The surface our binder covers is a patch of helix and strand, rich in leucine, together with a neighbouring loop and the arginines that end the chain. It belongs to the double-stranded RNA-binding (DRBM) domain of ribonuclease 3 from Pediococcus pentosaceus.

Here is the target: DHKSELQELLQKNGDVEIDYELVSEEGPENDLIFTVSVTADHKKLATGTGHSKKVAEQNAANQALQLLRR

And here is the starting binder, a nanobody of 124 residues: EVQLVESGGGLVKPGGSLRLSCAASGFLSDFIAMAWFRQAPGKEREFVSAILIGGITMYADSVKGRFTISRDNAKNSLYLQMNSLRAEDTAVYYCAAAEELSGDYDSEENYAYWGQGTLVTVSS

Folding the sequences together gives this model.
């Protein structure tokens, strides 16, 4: 679970507030693609997309993990 | 206005230690990433180390195990502790900061703010 992994990584050394925000919805009305942003202490880490908000959040978390762990 | 000022450079013998400091005039907590880069004469500026949000630290392979990056938000400062110094560590060291992760943490393009540099010379 990428969201759980991101939380563990960011909060290892103290309090970091993590939020997921819907940025956009695009595409045909019955096949929307959601874009979600993940922030840490109100600073944007990454975005992710998916066919649901939940999938987009997981993909945003995964992108953040890739940027932070490389 | 953000200003980064490095200090602590100097002449040191191989095997010695040196601690670099970078004082920020803005709010250190506003940066998602801070880093040290270095440039030896005649070479490209290269990544040394970064500290990211959440206290996540990264190191170039050439310095891993010898250098330690840290920051102190109360003192609004970034540090680089350099141990076991070698001649190839001779370079001008630059402090850098980013408000966003727009690329890889080891790319100069990720960082919008830069200090003037401090010279480290490792010589017998």
């Amino acid at each position: 679970d990428h969201k759980s992994e991101l939380q563990e990584l960011l909060q290892k050394n103290g309090d970091v507030e993590i939020d997921y925000e819907l940025v956009s919805e695009e595409g045909p009305e019955n096949d929307l693609i959601f874009t979600v942003s993940v922030t840490a202490d109100h600073k944007k880490l990454a975005t992710g997309t998916g066919h649901s908000k939940k999938v987009a959040e997981q993909n945003a978390a995964n992108q953040a993990l890739q940027l932070l762990r490389r | 206005e953000v200003q980064l000022v490095e200090s602590g450079g100097g002449l040191v013998k191989p095997g010695g230690s040196l601690r670099l400091s970078c004082a920020a005039s803005g709010f250190l907590s506003d940066f998602i990433a801070m880093a040290w880069f270095r440039q030896a004469p005649g070479k490209e500026r290269e990544f040394v180390s970064a500290i990211l949000i959440g206290g996540i630290t990264m190191y170039a392979d050439s310095v891993k195990g010898r250098f330690t990056i840290s920051r102190d938000n109360a003192k609004n400062s970034l540090y680089l502790q350099m141990n076991s110094l070698r001649a190839e560590d001779t370079a001008v060291y630059y402090c850098a900061a980013a408000e966003e992760l727009s690329g890889d943490y080891d790319s100069e393009e990720n960082y919008a703010y830069w200090g003037q540099g401090t010279l480290v010379t490792v010589s017998s």

Every structure and binding effect we discuss is computed, and none is measured. Residues are numbered sequentially along each chain, without an antibody scheme. Each variant is built on, and compared with, the best design so far, which I call the template.

Predicted binding after Asp30→Thr is about unchanged. In the binder's CDR1 loop, either residue only grazes the target's Lys43. Elsewhere, binder Leu101 gains contact with target Leu68, while binder Asp106 loses its salt bridge to target Arg70. We keep the starting design.

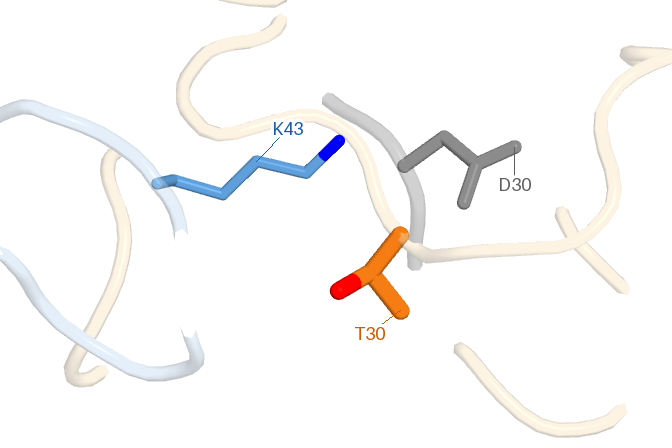
Asp30→Thr beside target Lys43, with the old side chain gray, the new one orange and the target blue. Throughout, dashed lines are the polar contacts of just the one model drawn; some don't hold up in repeat predictions, and the text doesn't count them.

According to the prediction, Gly54→Asn makes the binder worse at holding the target. This CDR2 glycine hydrogen-bonds through its backbone to target Asn13, and with asparagine the binder cannot be placed reliably. Perhaps the site needs glycine's small size or its unusual backbone freedom. Glycine stays.

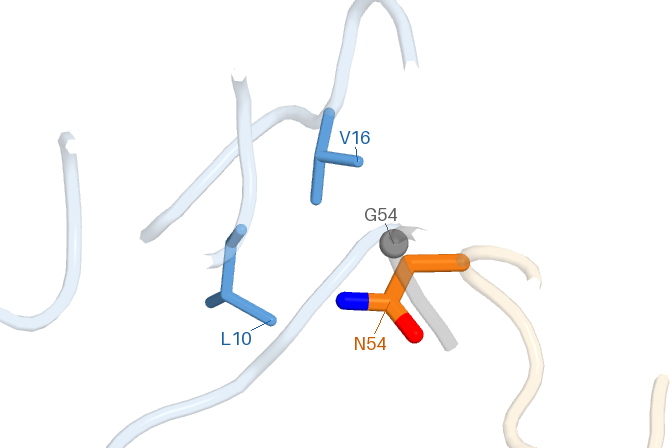
Gly54→Asn with target Leu10 and Val16.

If we make Ile53→Met, binding is likely to be poorer. The isoleucine, also in CDR2, rests against target Ala40, whereas the methionine variant yields no dependable structure of the complex. A longer, more flexible chain may fit less well than a branched one, so we leave it behind.

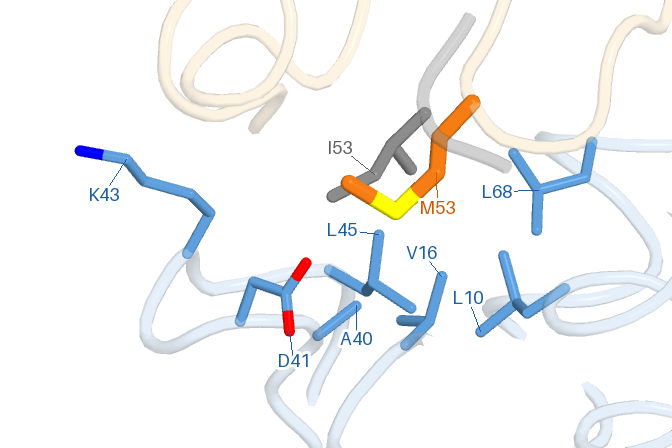
Ile53→Met among target residues including Leu10, Ala40, Lys43 and Leu45.

After Gly54→Asn + Tyr105→Phe, the predicted affinity is lower. In the template, Gly54 bonds to target Asn13 and Tyr105, in CDR3, lies against target Arg70; the new contacts are uncertain. Asparagine already hurts alone, so we learn little about removing the tyrosine's hydroxyl, and we keep neither replacement.

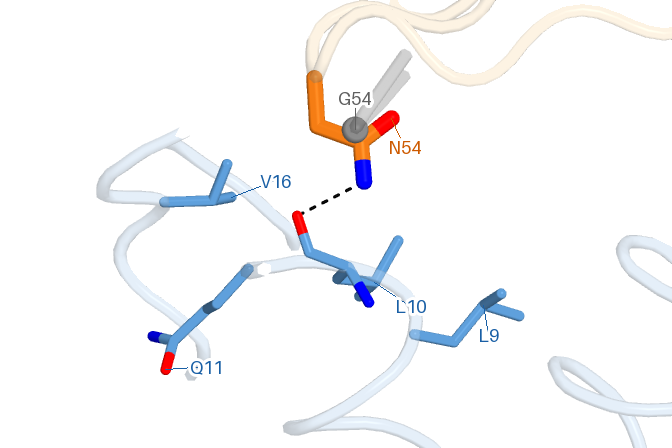
Gly54→Asn with target Leu9, Leu10, Gln11 and Val16.

Computed binding after Leu101→Val + Asp104→Trp is reduced. These CDR3 replacements shorten a leucine that touches target Leu67 and remove a salt bridge to target Arg70. With no trustworthy arrangement to inspect, we cannot say which matters, and the template stands.

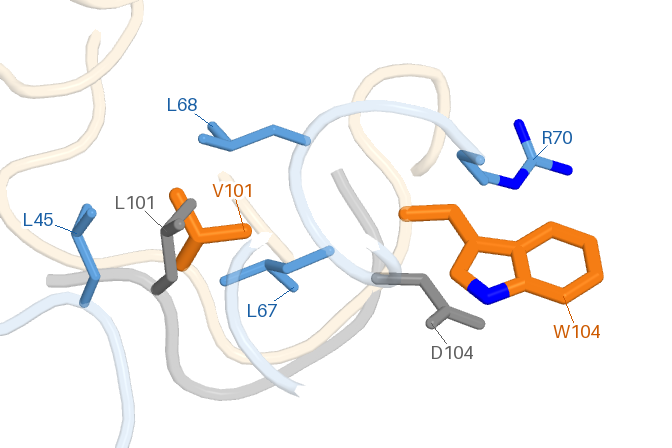
Leu101→Val + Asp104→Trp with target Leu45, Leu67, Leu68 and Arg70.

The prediction is that Asp104→Lys gives the binder a better hold. The aspartate's salt bridge to target Arg70 gives way to hydrogen bonds from lysine to the backbone of target Arg69 and Arg70. There are apparent costs: binder Asp106 also loses its salt bridge, binder Ile32 and Ile56 lose contact with target Lys43 and Leu68 respectively, and binder Lys64 comes near the similarly charged Arg70. Presumably a long side chain offering its amine to backbone oxygens outweighs all that. This becomes the template.

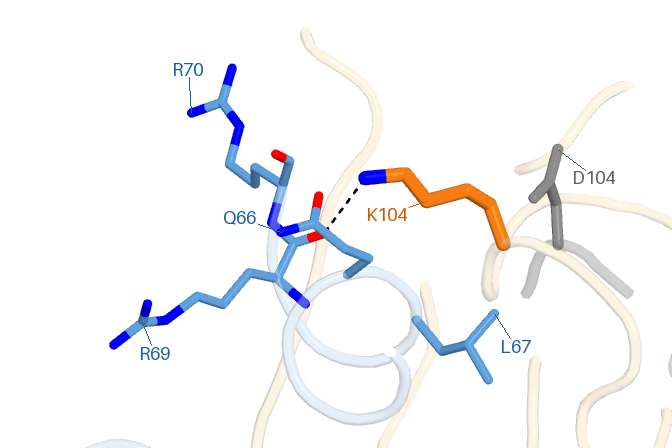
Asp104→Lys with target Gln66, Leu67, Arg69 and Arg70.

With Ile53→Val, binding is likely to be weaker. Where isoleucine sits against target Ala40, valine, one carbon smaller, merely brushes that residue and target Leu10, Leu45 and Leu68. Binder Gly54 also loses its bond to target Asn13. Taken with methionine, this suggests a site particular about shape, and we retain isoleucine.

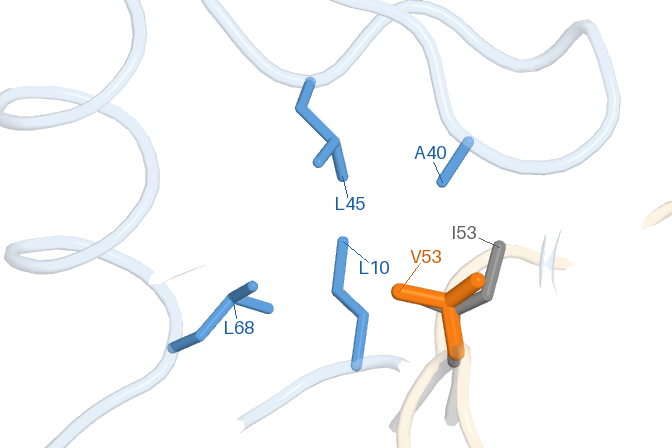
Ile53→Val with target Leu10, Ala40, Leu45 and Leu68.

After Asp30→Trp, the modelled affinity is much lower. The aspartate hardly reaches target Lys43, yet tryptophan leaves the binder without a credible placement. The contacts do not explain so large an effect, though the bulky ring might disturb CDR1. We discard it.

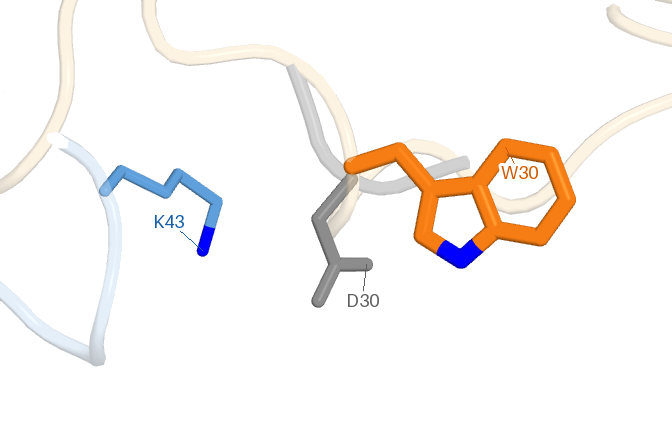
Asp30→Trp beside target Lys43.

Predicted binding after Gly103→Tyr is improved. Like the glycine, this CDR3 tyrosine only skims target Leu67. Its neighbours make the gains: binder Lys104 now leans on target Arg70, and binder Tyr105 on target Leu68. I infer an indirect effect, perhaps a steadier loop once the flexible glycine is gone. Tyr103 joins the template.

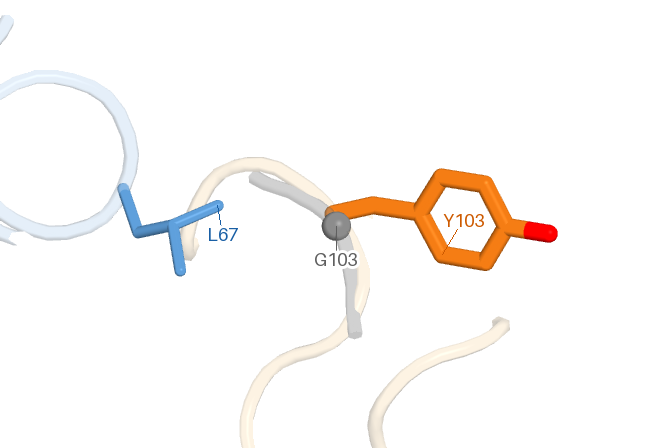
Gly103→Tyr beside target Leu67.

According to the prediction, Leu52→Arg makes the binder far worse at holding the target. This CDR2 leucine meets target Leu68, one nonpolar side chain against another, and the arginine variant has no well-defined binding position. Burying a charge there would probably be costly. Leucine stays.

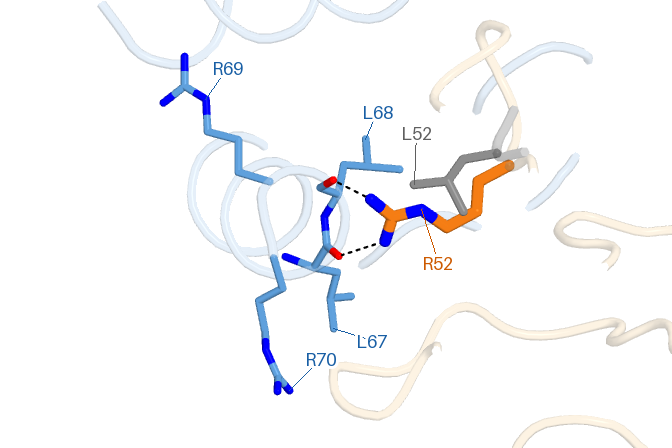
Leu52→Arg with target Leu67, Leu68, Arg69 and Arg70.

If we make Ser29→Asp + Met58→His, binding is likely to be better. In CDR1, residue 29 keeps its backbone hydrogen bond to target Lys43, and its new negative charge may suit that lysine. In CDR2, methionine touches target Arg69, while histidine contacts both Arg69 and Arg70 and hydrogen-bonds to the backbone of target Leu68. The visible change is at the histidine, but neither replacement is tested alone, so the credit belongs to the pair. Both go forward.

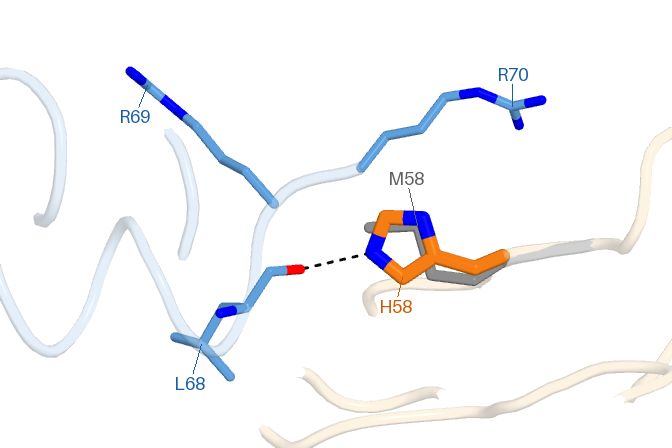
Met58→His with target Leu68, Arg69 and Arg70.

After Gly54→Val, the expected affinity is much lower. Valine settles against target Leu10 and Val16, and binder Ile53 gains target Leu45. But the backbone bonds from binder residues 54 and 55 to target Asn13 disappear, as does the contact that binder Ile32 has by now regained with target Lys43. Extra nonpolar contact apparently cannot repay those losses. As with asparagine, we return to glycine.

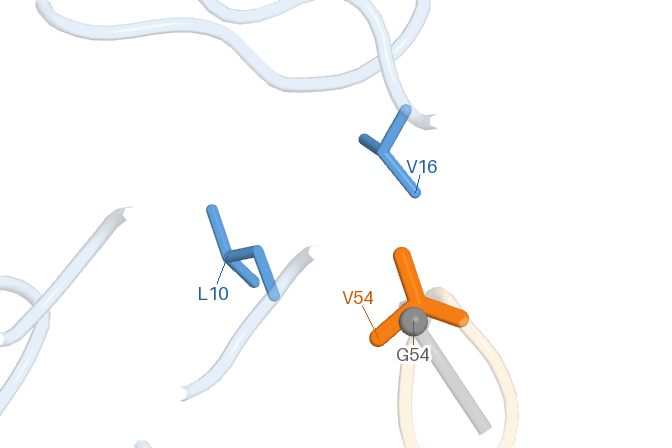
Gly54→Val with target Leu10 and Val16.

Computed binding after Ile53→Asp + Tyr105→Gln is sharply reduced. In the template, Ile53 presses on target Ala40 and Lys43, while Tyr105 lies along target Leu68, Arg69 and Arg70 and bonds, backbone to backbone, with target Leu67. The variant's own contacts are unclear. A charge at a nonpolar site and the loss of a broad ring could each be responsible, and we take neither forward.

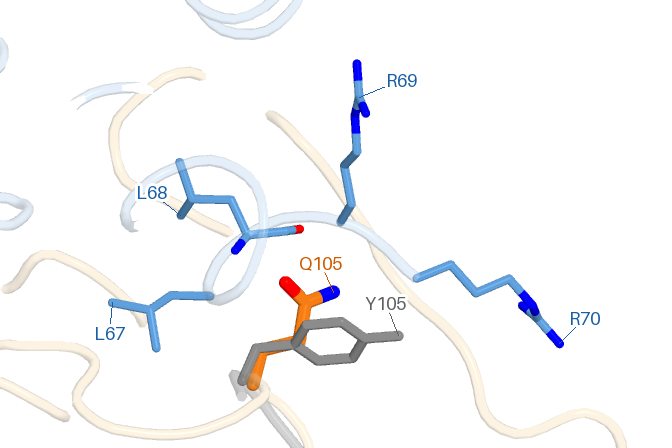
Tyr105→Gln, with the variant laid onto the earlier design's pose, beside target Leu67, Leu68, Arg69 and Arg70.

By the prediction, Asp30→Gln leaves the binder's hold about the same. Glutamine, like aspartate, is at the very edge of contact with target Lys43, and binder Ile53 slips off that lysine at no evident cost. Together with threonine, this suggests the charge at position 30 is dispensable. The template is unchanged.

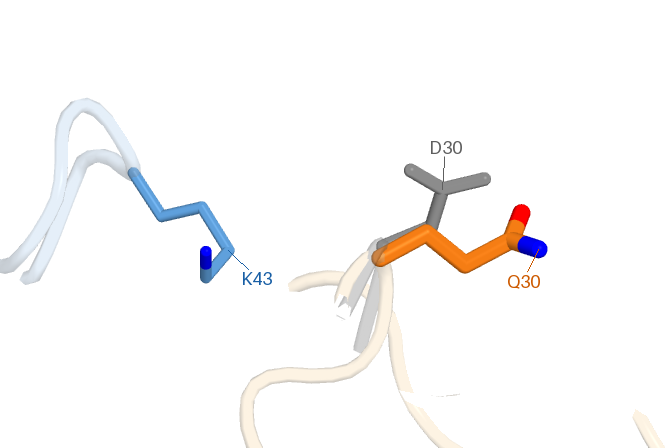
Asp30→Gln beside target Lys43.

With His58→Tyr, binding is likely to be poorer. Tyrosine preserves the hydrogen bond to the backbone of target Leu68 and the contacts with target Arg69 and Arg70, and even adds packing against Leu68. However, binder Lys104 no longer rests on Arg70. The larger ring may shift the target's tail, although the contacts leave that open. Histidine stays.

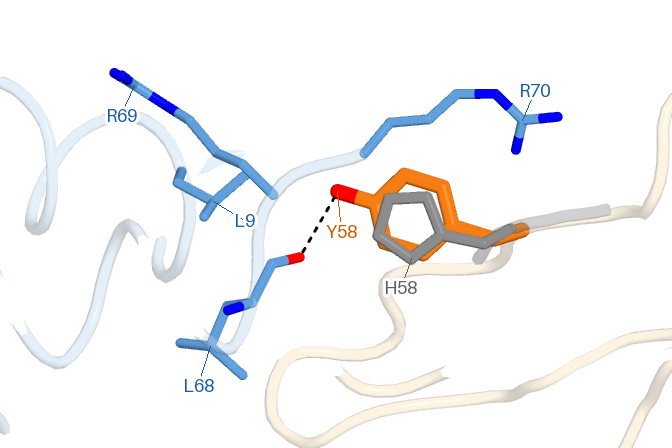
His58→Tyr with target Leu9, Leu68, Arg69 and Arg70.

After Gly54→Asn + Tyr105→Trp, the predicted affinity is much lower. The pair alters both the glycine bonded to target Asn13 and the tyrosine lying along the target's final residues, and no reliable complex emerges. Asparagine is already suspect, and we cannot separate out the tryptophan's share. Neither is kept.

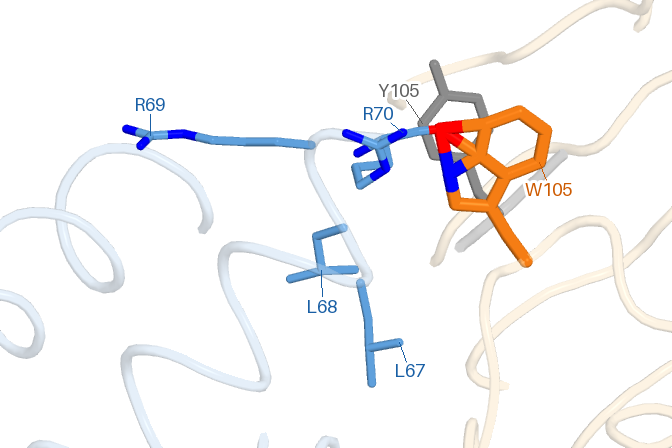
Tyr105→Trp with target Leu67, Leu68, Arg69 and Arg70.

The best design overall therefore carries Ser29→Asp + Met58→His + Gly103→Tyr + Asp104→Lys. It is predicted to bind far better than the start, and its interface is modelled with confidence.

Here is its sequence: EVQLVESGGGLVKPGGSLRLSCAASGFLDDFIAMAWFRQAPGKEREFVSAILIGGITHYADSVKGRFTISRDNAKNSLYLQMNSLRAEDTAVYYCAAAEELSYKYDSEENYAYWGQGTLVTVSS

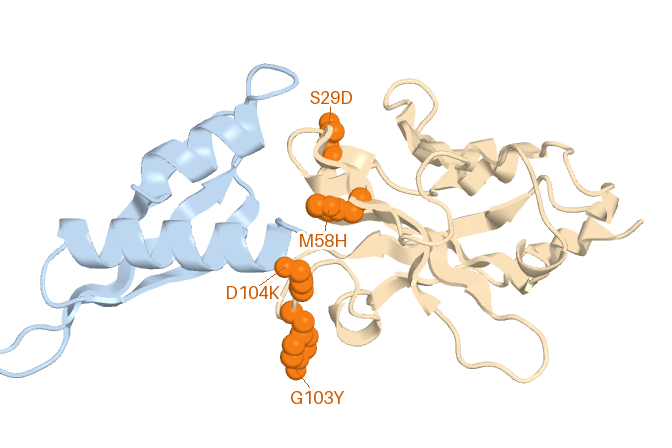
The whole final complex, with the target pale blue, the binder pale orange and the side chains that differ from the start as orange spheres.

So what does this target want? In the binder's CDR2, the predictions favor nonpolar side chains of the proper shape: Leu52 against target Leu68, and Ile53 against target Ala40. Beside them they favor Gly54, whose backbone, with that of Gly55, bonds to target Asn13.

At the target's tail, they favor side chains that can hydrogen-bond to its backbone: Lys104, despite the nearby arginines, and His58, which arrives together with Asp29 in CDR1. Tyr103 seems to support CDR3 indirectly. Binder Leu101 and Tyr105 supply packing, though neither is varied alone.

The predictions argue against asparagine or valine at binder position 54, arginine at 52, a longer or shorter chain at 53 and tyrosine at 58. Position 30 accepts modest polar residues, but tryptophan is best avoided there, even at the edge of the interface.